Q: What are the two sequences?

A: The target is an isochorismatase-like domain-containing protein from Actinomycetaceae, possibly just one domain of it: MANGKTALVVIDMQKAVLEASAHSGEIVANVVALVGKARAEGIPVVWVQHESEGIPRNTPGWQYVDELVPAPEEPLVPKTYADAFAKTELKGVLEGLGAKHFYLCGAMTDACIRSTLFGGVYRGYDVTLVADAHTTANRDEFGYTADQAIAVVNMMAGYTVLPEARTDVTTTASFPNRSAV

The starting design is a 93-residue minibinder: GDDDDGEPARQKRIFIALHQALQEGSQAILEKVRAGELDEEEVEAEFDELYSALVQDPLFQSLSPSDQLLLDMQHQSNKEAAKIELEAAEARR

A model of the two together, with the target as the first chain:
């Protein structure tokens, strides 16, 4: 894996978001492992942090979970849309790193993760979803569980090919390899 | 029924109704922006009032935290879209 050609993009691992999500402890542990591996391999870590009127900047729910602490040299990108590219510095940050690919992890699977997966590939990035490092809430009112949402988005990441970019899937254990299958 | 077995269906109806009200309120603000009726401070005030009405509604308070977050995300997106439209309308003057 060529350093400076990729990044690990961590989405919204914030207290309010994970409190609302299933499997939070397991997913936090997996993202901690990914960040540790990325740092050890010289892969830049880019942190994305959602803010809104319901998760205002500088409130406890807005803060990243205690287990995940951005290093001073690691970019932190605030966002207000589900797609982490929408009206943010994320594209500029990735361009500055020389990255044409990124690994994706975080929350929520059926919201910011799904939106950023496709947001990245439609902007020409190859995107590798870390299949066991994202989660969401159960959506019984919409007829699906968190596990079903995870499975569907993982399936999508295995089959998405565009003329100039594609998605694929890996796992926390296989990271930074791009194909765990 | 009307017991615990019906709770997901009730949550869905509440979510849909609140989402619909949110979109209608946001659209009304956007139309005022397009008509040149609001400045930036007035747009902020209109959206703050809409959000305050949403979070104070007992139906909203009955939603799961995750559904509350989904509606919050939609509100924020609507507000950002209206601010973009305001800038475009002012540039056309």
């Amino acid at each position: 894996m060529a350093n400076g050609k990729t990044a690990l993009v961590v989405i919204d691992m914030q207290k309010a978001v994970l409190e609302a999500s299933a499997h939070s402890g397991e997913i936090v542990a997996n993202v901690v492992a990914l960040v540790g591996k990325a740092r050890a391999e010289g892969i830049p870590v880019v942190w994305v942090q959602h803010e809104s009127e319901g998760i205002p900047r500088n409130t406890p729910g807005w803060q990243y979970v205690d287990e995940l602490v951005p290093a001073p040299e690691e970019p932190l990108v605030p966002k207000t849309y589900a797609d982490a590219f929408a009206k943010t510095e994320l594209k500029g940050v990735l361009e500055g790193l020389g990255a044409k690919h990124f690994y994706l992890c975080g929350a929520m699977t059926d919201a910011c993760i799904r939106s950023t997966l496709f947001g990245g590939v439609y902007r020409g990035y190859d995107v590798t979803l870390v299949a066991d490092a994202h989660t969401t809430a159960n959506r019984d009112e919409f007829g699906y569980t968190a596990d079903q949402a995870i499975a569907v988005v993982n399936m999508m990441a295995g089959y998405t090919v565009l003329p100039e970019a594609r998605t694929d899937v890996t796992t926390t254990a296989s990271f930074p390899n791009r194909s765990a299958v | 029924g009307d017991d615990d077995d019906g709770e997901p269906a009730r949550q869905k109806r509440i979510f849909i109704a609140l989402h619909q009200a949110l979109q209608e309120g946001s659209q009304a603000i956007l139309e005022k922006v397009r008509a040149g009726e609001l400045d930036e401070e007035e747009v902020e005030a209109e959206f703050d009032e809409l959000y305050s009405a949403l979070v104070q509604d007992p139906l909203f308070q009955s939603l799961s935290p995750s559904d509350q977050l989904l509606l919050d995300m939609q509100h924020q997106s609507n507000k950002e879209a209206a601010k973009i439209e305001l800038e475009a309308a002012e540039a056309r003057r």

Q: Where do they meet?

A: Mainly the binder's fourth helix, with parts of its first two, lies against target loops around S52–I55, T80–K87 and R139, and the adjoining E141 and F142. All structures and binding changes here come from computation, not measurement.

Q: Binder L69, in helix 4, rests against target I55. What does L69A do?

A: It is predicted to be strongly deleterious, and no reliable complex emerges. Alanine probably leaves a gap where leucine supplied hydrophobic contact.

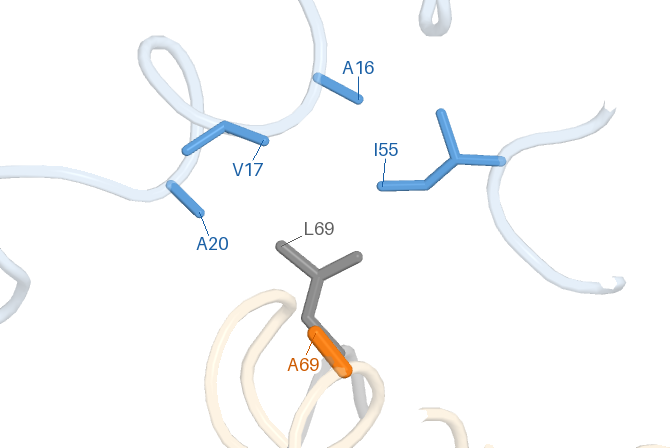
L69A overlaid on the earlier complex near target V17 and I55, with the old side chain gray, the new orange and target residues blue. Only one of the repeated predictions is pictured each time, with dashes for its possible hydrogen bonds; the description keeps to bonds found in a majority of the models.

Q: Farther along that helix, I84 leans on target K87. How about I84D?

A: This is a far better predicted binder and becomes the current lead. Aspartate forms a salt bridge with K87 and a hydrogen bond to target Y81, so it likely satisfies polar groups that isoleucine cannot.

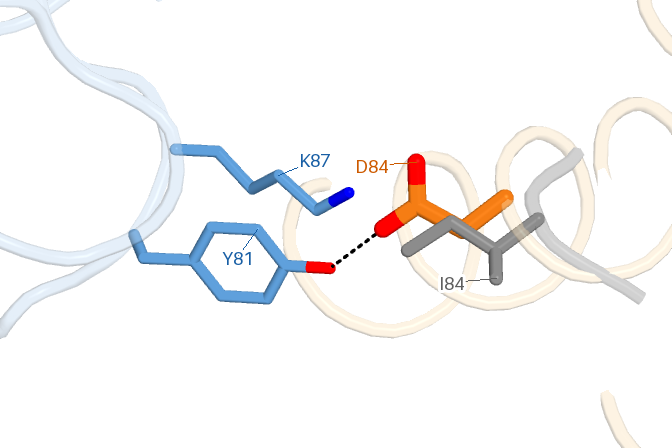
I84D with target Y81 and K87.

Q: Next is K12F/Y51D/H75Y/E80Q. Binder K12 touches target E141, Y51 touches E53 and bonds to G54's backbone, H75 bonds to E53, and E80 lies against T80 and Y81.

A: The variant is a much poorer predicted binder, with no dependable placement. An aspartate near target E53 may be repelled, but no single swap can be blamed.

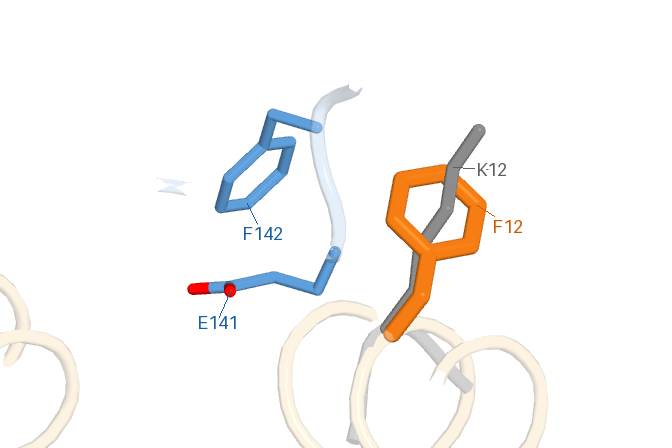
K12F overlaid on the earlier complex near target E141 and F142.

Q: And K12R alone, at that helix 1 contact with target E141?

A: It is predicted to be neutral. Arginine, also long and positive, keeps the contact. The current lead retains lysine.

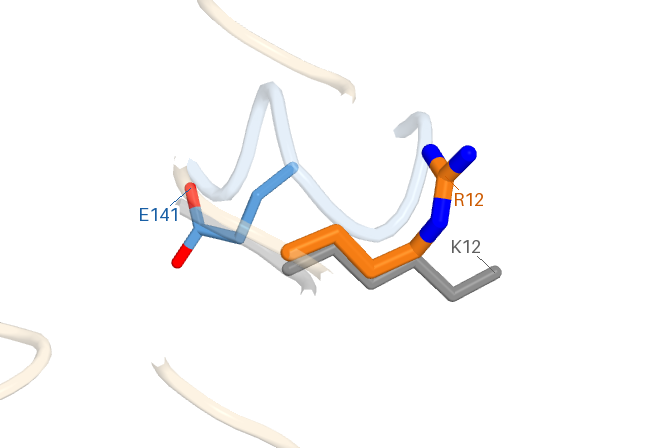
K12R beside target E141.

Q: What about D48N/L69M/M73H/A81R? Binder D48 sits near the like-charged target E53, L69 touches I55, M73 touches A82, A111 and C112, and A81 makes a backbone hydrogen bond to Y81.

A: Together they are predicted to be severely deleterious, and the binder cannot be placed with confidence. Disturbed hydrophobic packing at 69 and 73 is plausible, though the swaps cannot be separated.

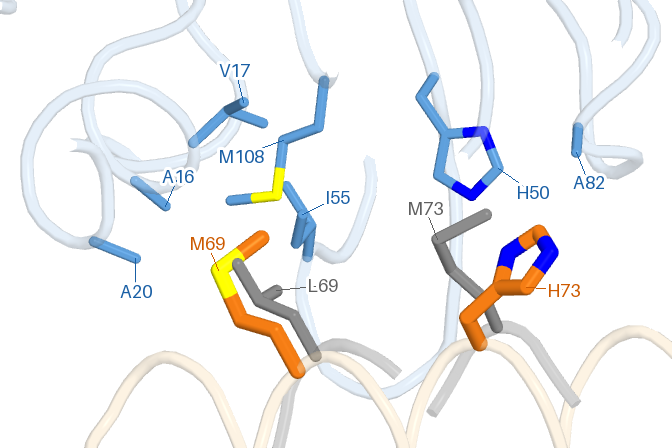
L69M/M73H near target V17, H50, I55, A82 and M108.

Q: How does D48E fare, in helix 2 beside target E53?

A: Predicted binding hardly moves, so it is not kept. The glutamate only grazes E53, but binder E44 now approaches that acid and H75 loses its bond to it. Charge repulsion seems to persist.

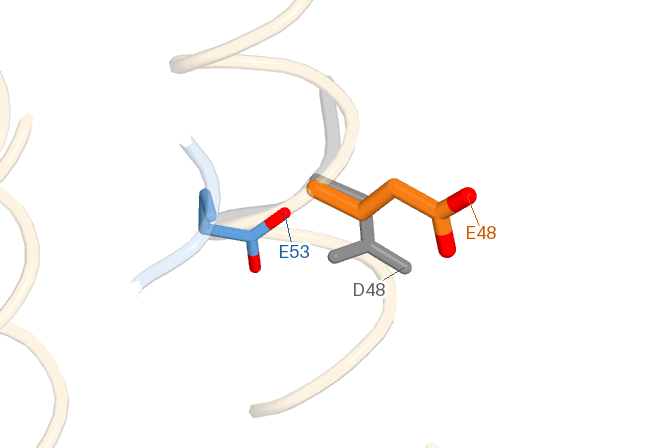
D48E near target E53.

Q: Binder D67 pairs with target R139 but also lies near the negative E141. What of D67L?

A: The swap is predicted to be neutral and is left behind. Leucine settles against target E141 and F142, while the salt bridge, binder S66's bond to R139 and M73's contact with C112 disappear. New packing and reduced repulsion may offset those losses.

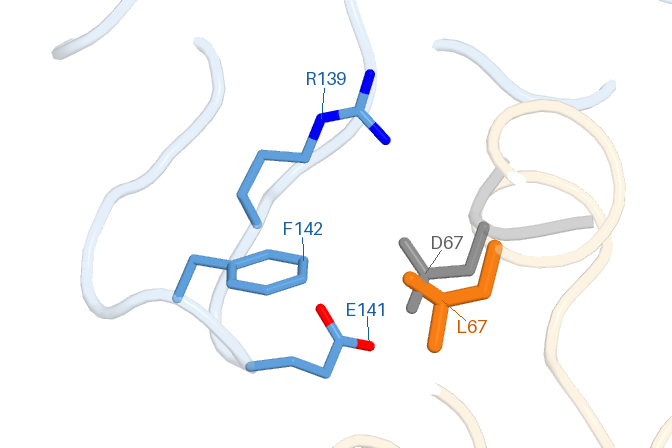
D67L with target R139, E141 and F142.

Q: Consider M73F/Q76E/S77A/D84A, all in helix 4. M73 touches target A82, A111 and C112, Q76 touches S52 and T80 and bonds to E53's backbone, S77 touches Y81, and D84 engages Y81 and K87.

A: That makes a far poorer predicted binder. F73 meets target H50, E76 keeps its packing but loses the backbone bond, and neither alanine holds a contact. Removing D84 is a reasonable suspect given its earlier benefit, but is not isolated here.

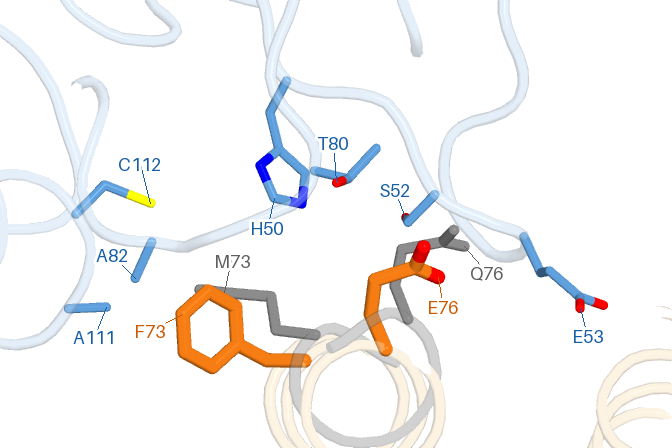
M73F/Q76E among target H50, S52, E53, T80 and C112.

Q: And P65Q/S66G/S77A/D84Y? Binder P65 brushes target A20, S66 bonds to R139, S77 touches Y81, and D84 holds Y81 and K87.

A: The set is predicted to be highly deleterious, leaving no trustworthy complex. The aspartate is gone again, and glycine may loosen the helix; either could contribute.

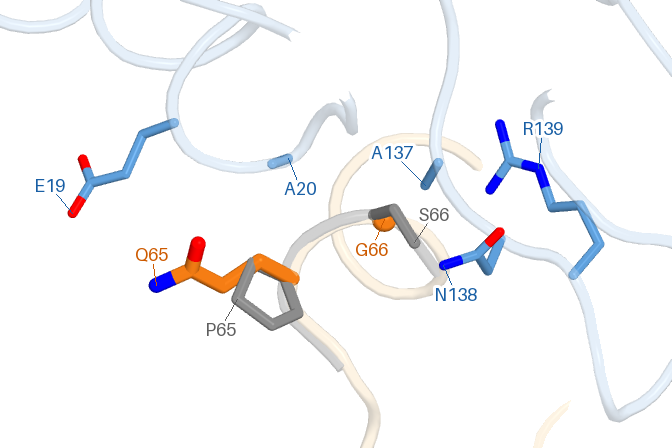
S66G/P65Q overlaid on the earlier complex near target A20 and R139.

Q: Binder E80 lies against target T80 and Y81. What happens with E80S?

A: It is predicted to be beneficial and joins D84 in the current lead. Serine hydrogen-bonds to T80, still touches Y81 and adds a backbone bond to it. A smaller residue probably lets the helix nestle closer here, although binder M73's packing loosens and E44 nears target E53.

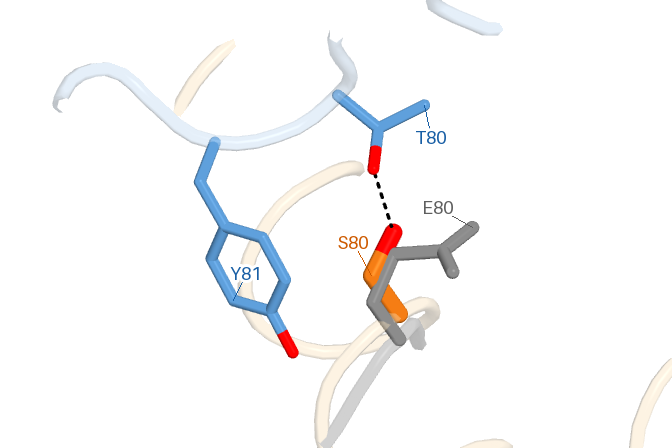
E80S with target T80 and Y81.

Q: What about A9G, at a helix 1 position with no lasting target contact?

A: The prediction is essentially unchanged, and alanine stays. Glycine makes no stable contact either.

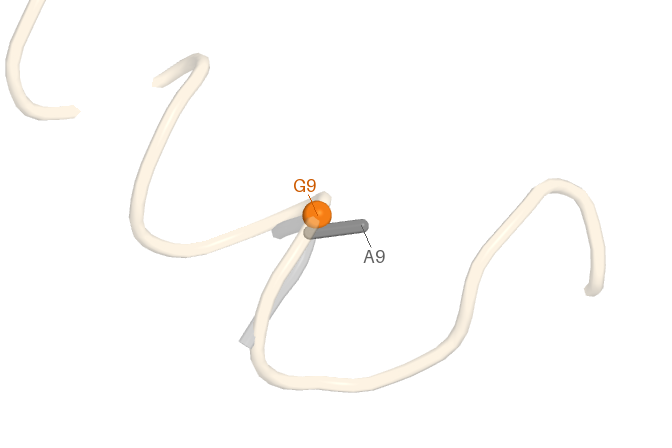
A9G, with no target residue close enough to show.

Q: Take G1S/D48S/D67S/M73F. Binder G1 has no steady partner, D48 is near target E53, D67 sits between R139 and E141, and M73 now only skims H50, A82, M108, A111 and C112.

A: This variant is a better predicted binder and takes over as the current lead. F73 packs against target H50, I55 and C112, S67 hydrogen-bonds to E141, S48 just brushes E53, and S1 stays free. Binder Y51 also gains packing with G54. Fuller packing and less repulsion could both help, but no swap earns individual credit. M73F also appeared in a much poorer variant, so its companions seem to matter.

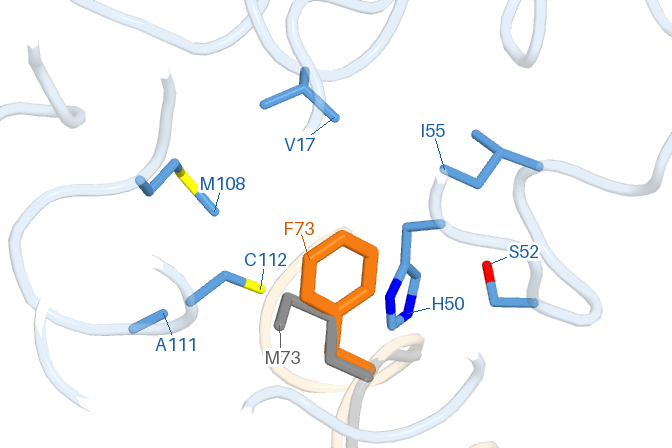
M73F among target H50, I55, M108 and C112.

Q: Binder F47, in helix 2, makes only glancing contact with target E53. What does F47R give?

A: A poorer predicted binder. Arginine finds no stable partner despite the nearby acid, and binder Y51 loses its packing against target G54. The phenylalanine may help position that tyrosine.

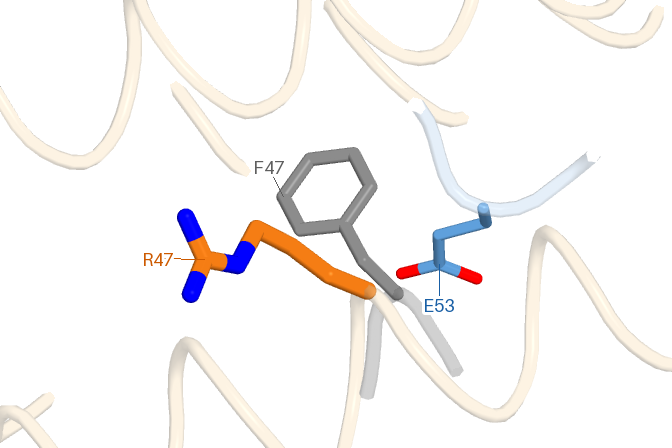
F47R near target E53.

Q: What about Q76E by itself? The glutamine touches target S52 and T80 and bonds to E53's backbone.

A: It is predicted to be neutral, and Q76 stays. The similarly shaped glutamate preserves all those contacts, which suggests it was not the main problem in the earlier combination.

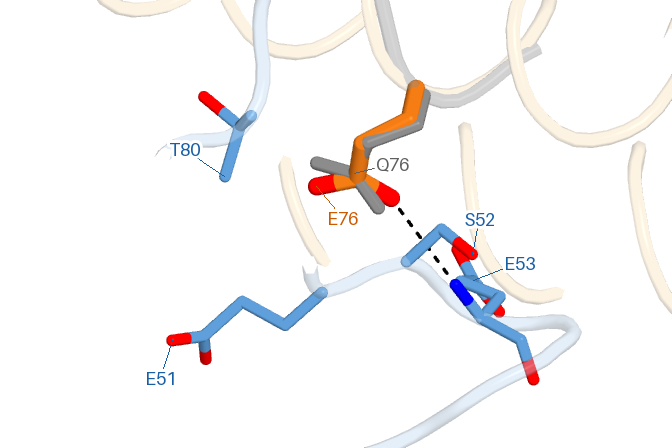
Q76E with target S52, E53 and T80.

Q: Binder D84 now bonds to target Y81 and rests against K87. How does D84Q compare?

A: It is predicted to be deleterious. Glutamine keeps both contacts, and both it and binder S77 gain packing on Y81, but S80 loses its backbone bond to that tyrosine. The longer, uncharged side chain may shift the helix and attract K87 less.

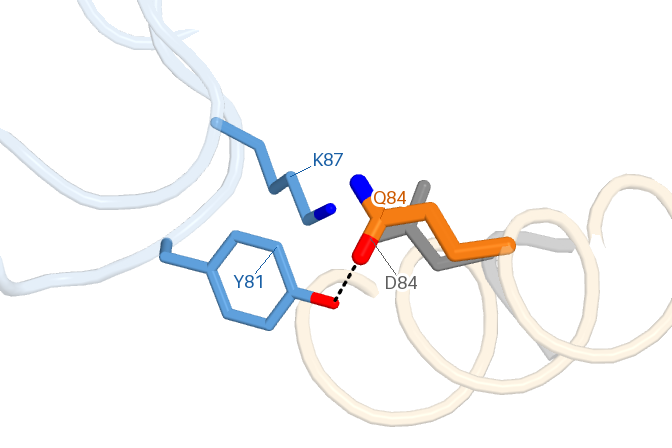
D84Q with target Y81 and K87.

Q: Binder P8, in helix 1, touches target D140. And P8K?

A: Predicted binding is about level, so proline remains. Lysine touches D140 without forming a salt bridge, so its charge apparently adds little.

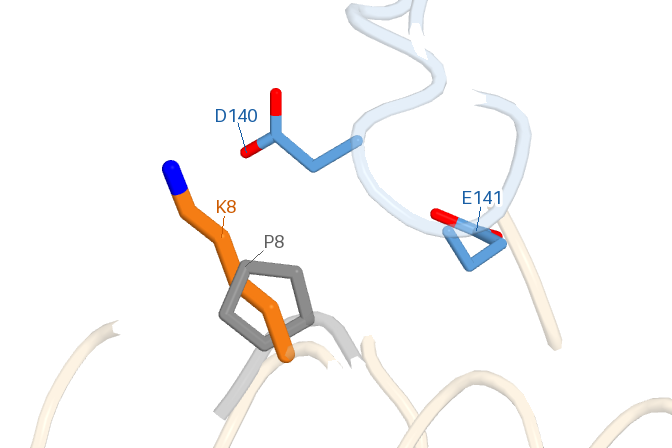
P8K near target D140 and E141.

Q: Which design comes out best overall?

A: The one carrying G1S/D48S/D67S/M73F/E80S/I84D, a far better predicted binder than the start, with a confidently modelled interface: SDDDDGEPARQKRIFIALHQALQEGSQAILEKVRAGELDEEEVEAEFSELYSALVQDPLFQSLSPSSQLLLDFQHQSNKSAAKDELEAAEARR

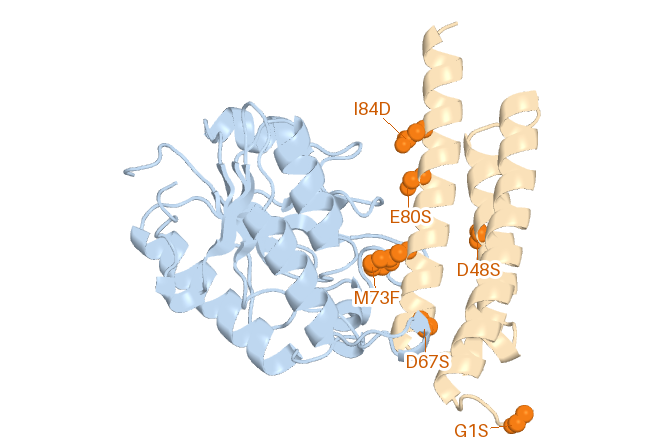
The final complex, with the target pale blue, the binder pale orange and the changed side chains as orange spheres.

Q: What does this target want from a binder?

A: The predictions favor a helix 4 with a hydrophobic patch and a polar end. Leucine at 69 meets target V17 and M108 in the final model, beside phenylalanine at 73 against H50, I55 and C112. A small serine at 80 and a short, negative aspartate at 84 suit target T80, Y81 and K87, and have the clearest support from single swaps.

Binder Y51, D72, H75, Q76 and K79 hold the target's S52–G54 loop, though most were never changed alone. Serines at 48 and 67 fit beside target E53 and E141, with evidence of benefit only in combination. Positions 8, 9, 12 and 76 tolerate the single swaps tried. The predictions argue against shrinking L69 to alanine, replacing F47 with arginine, or giving up the aspartate at 84, even for glutamine.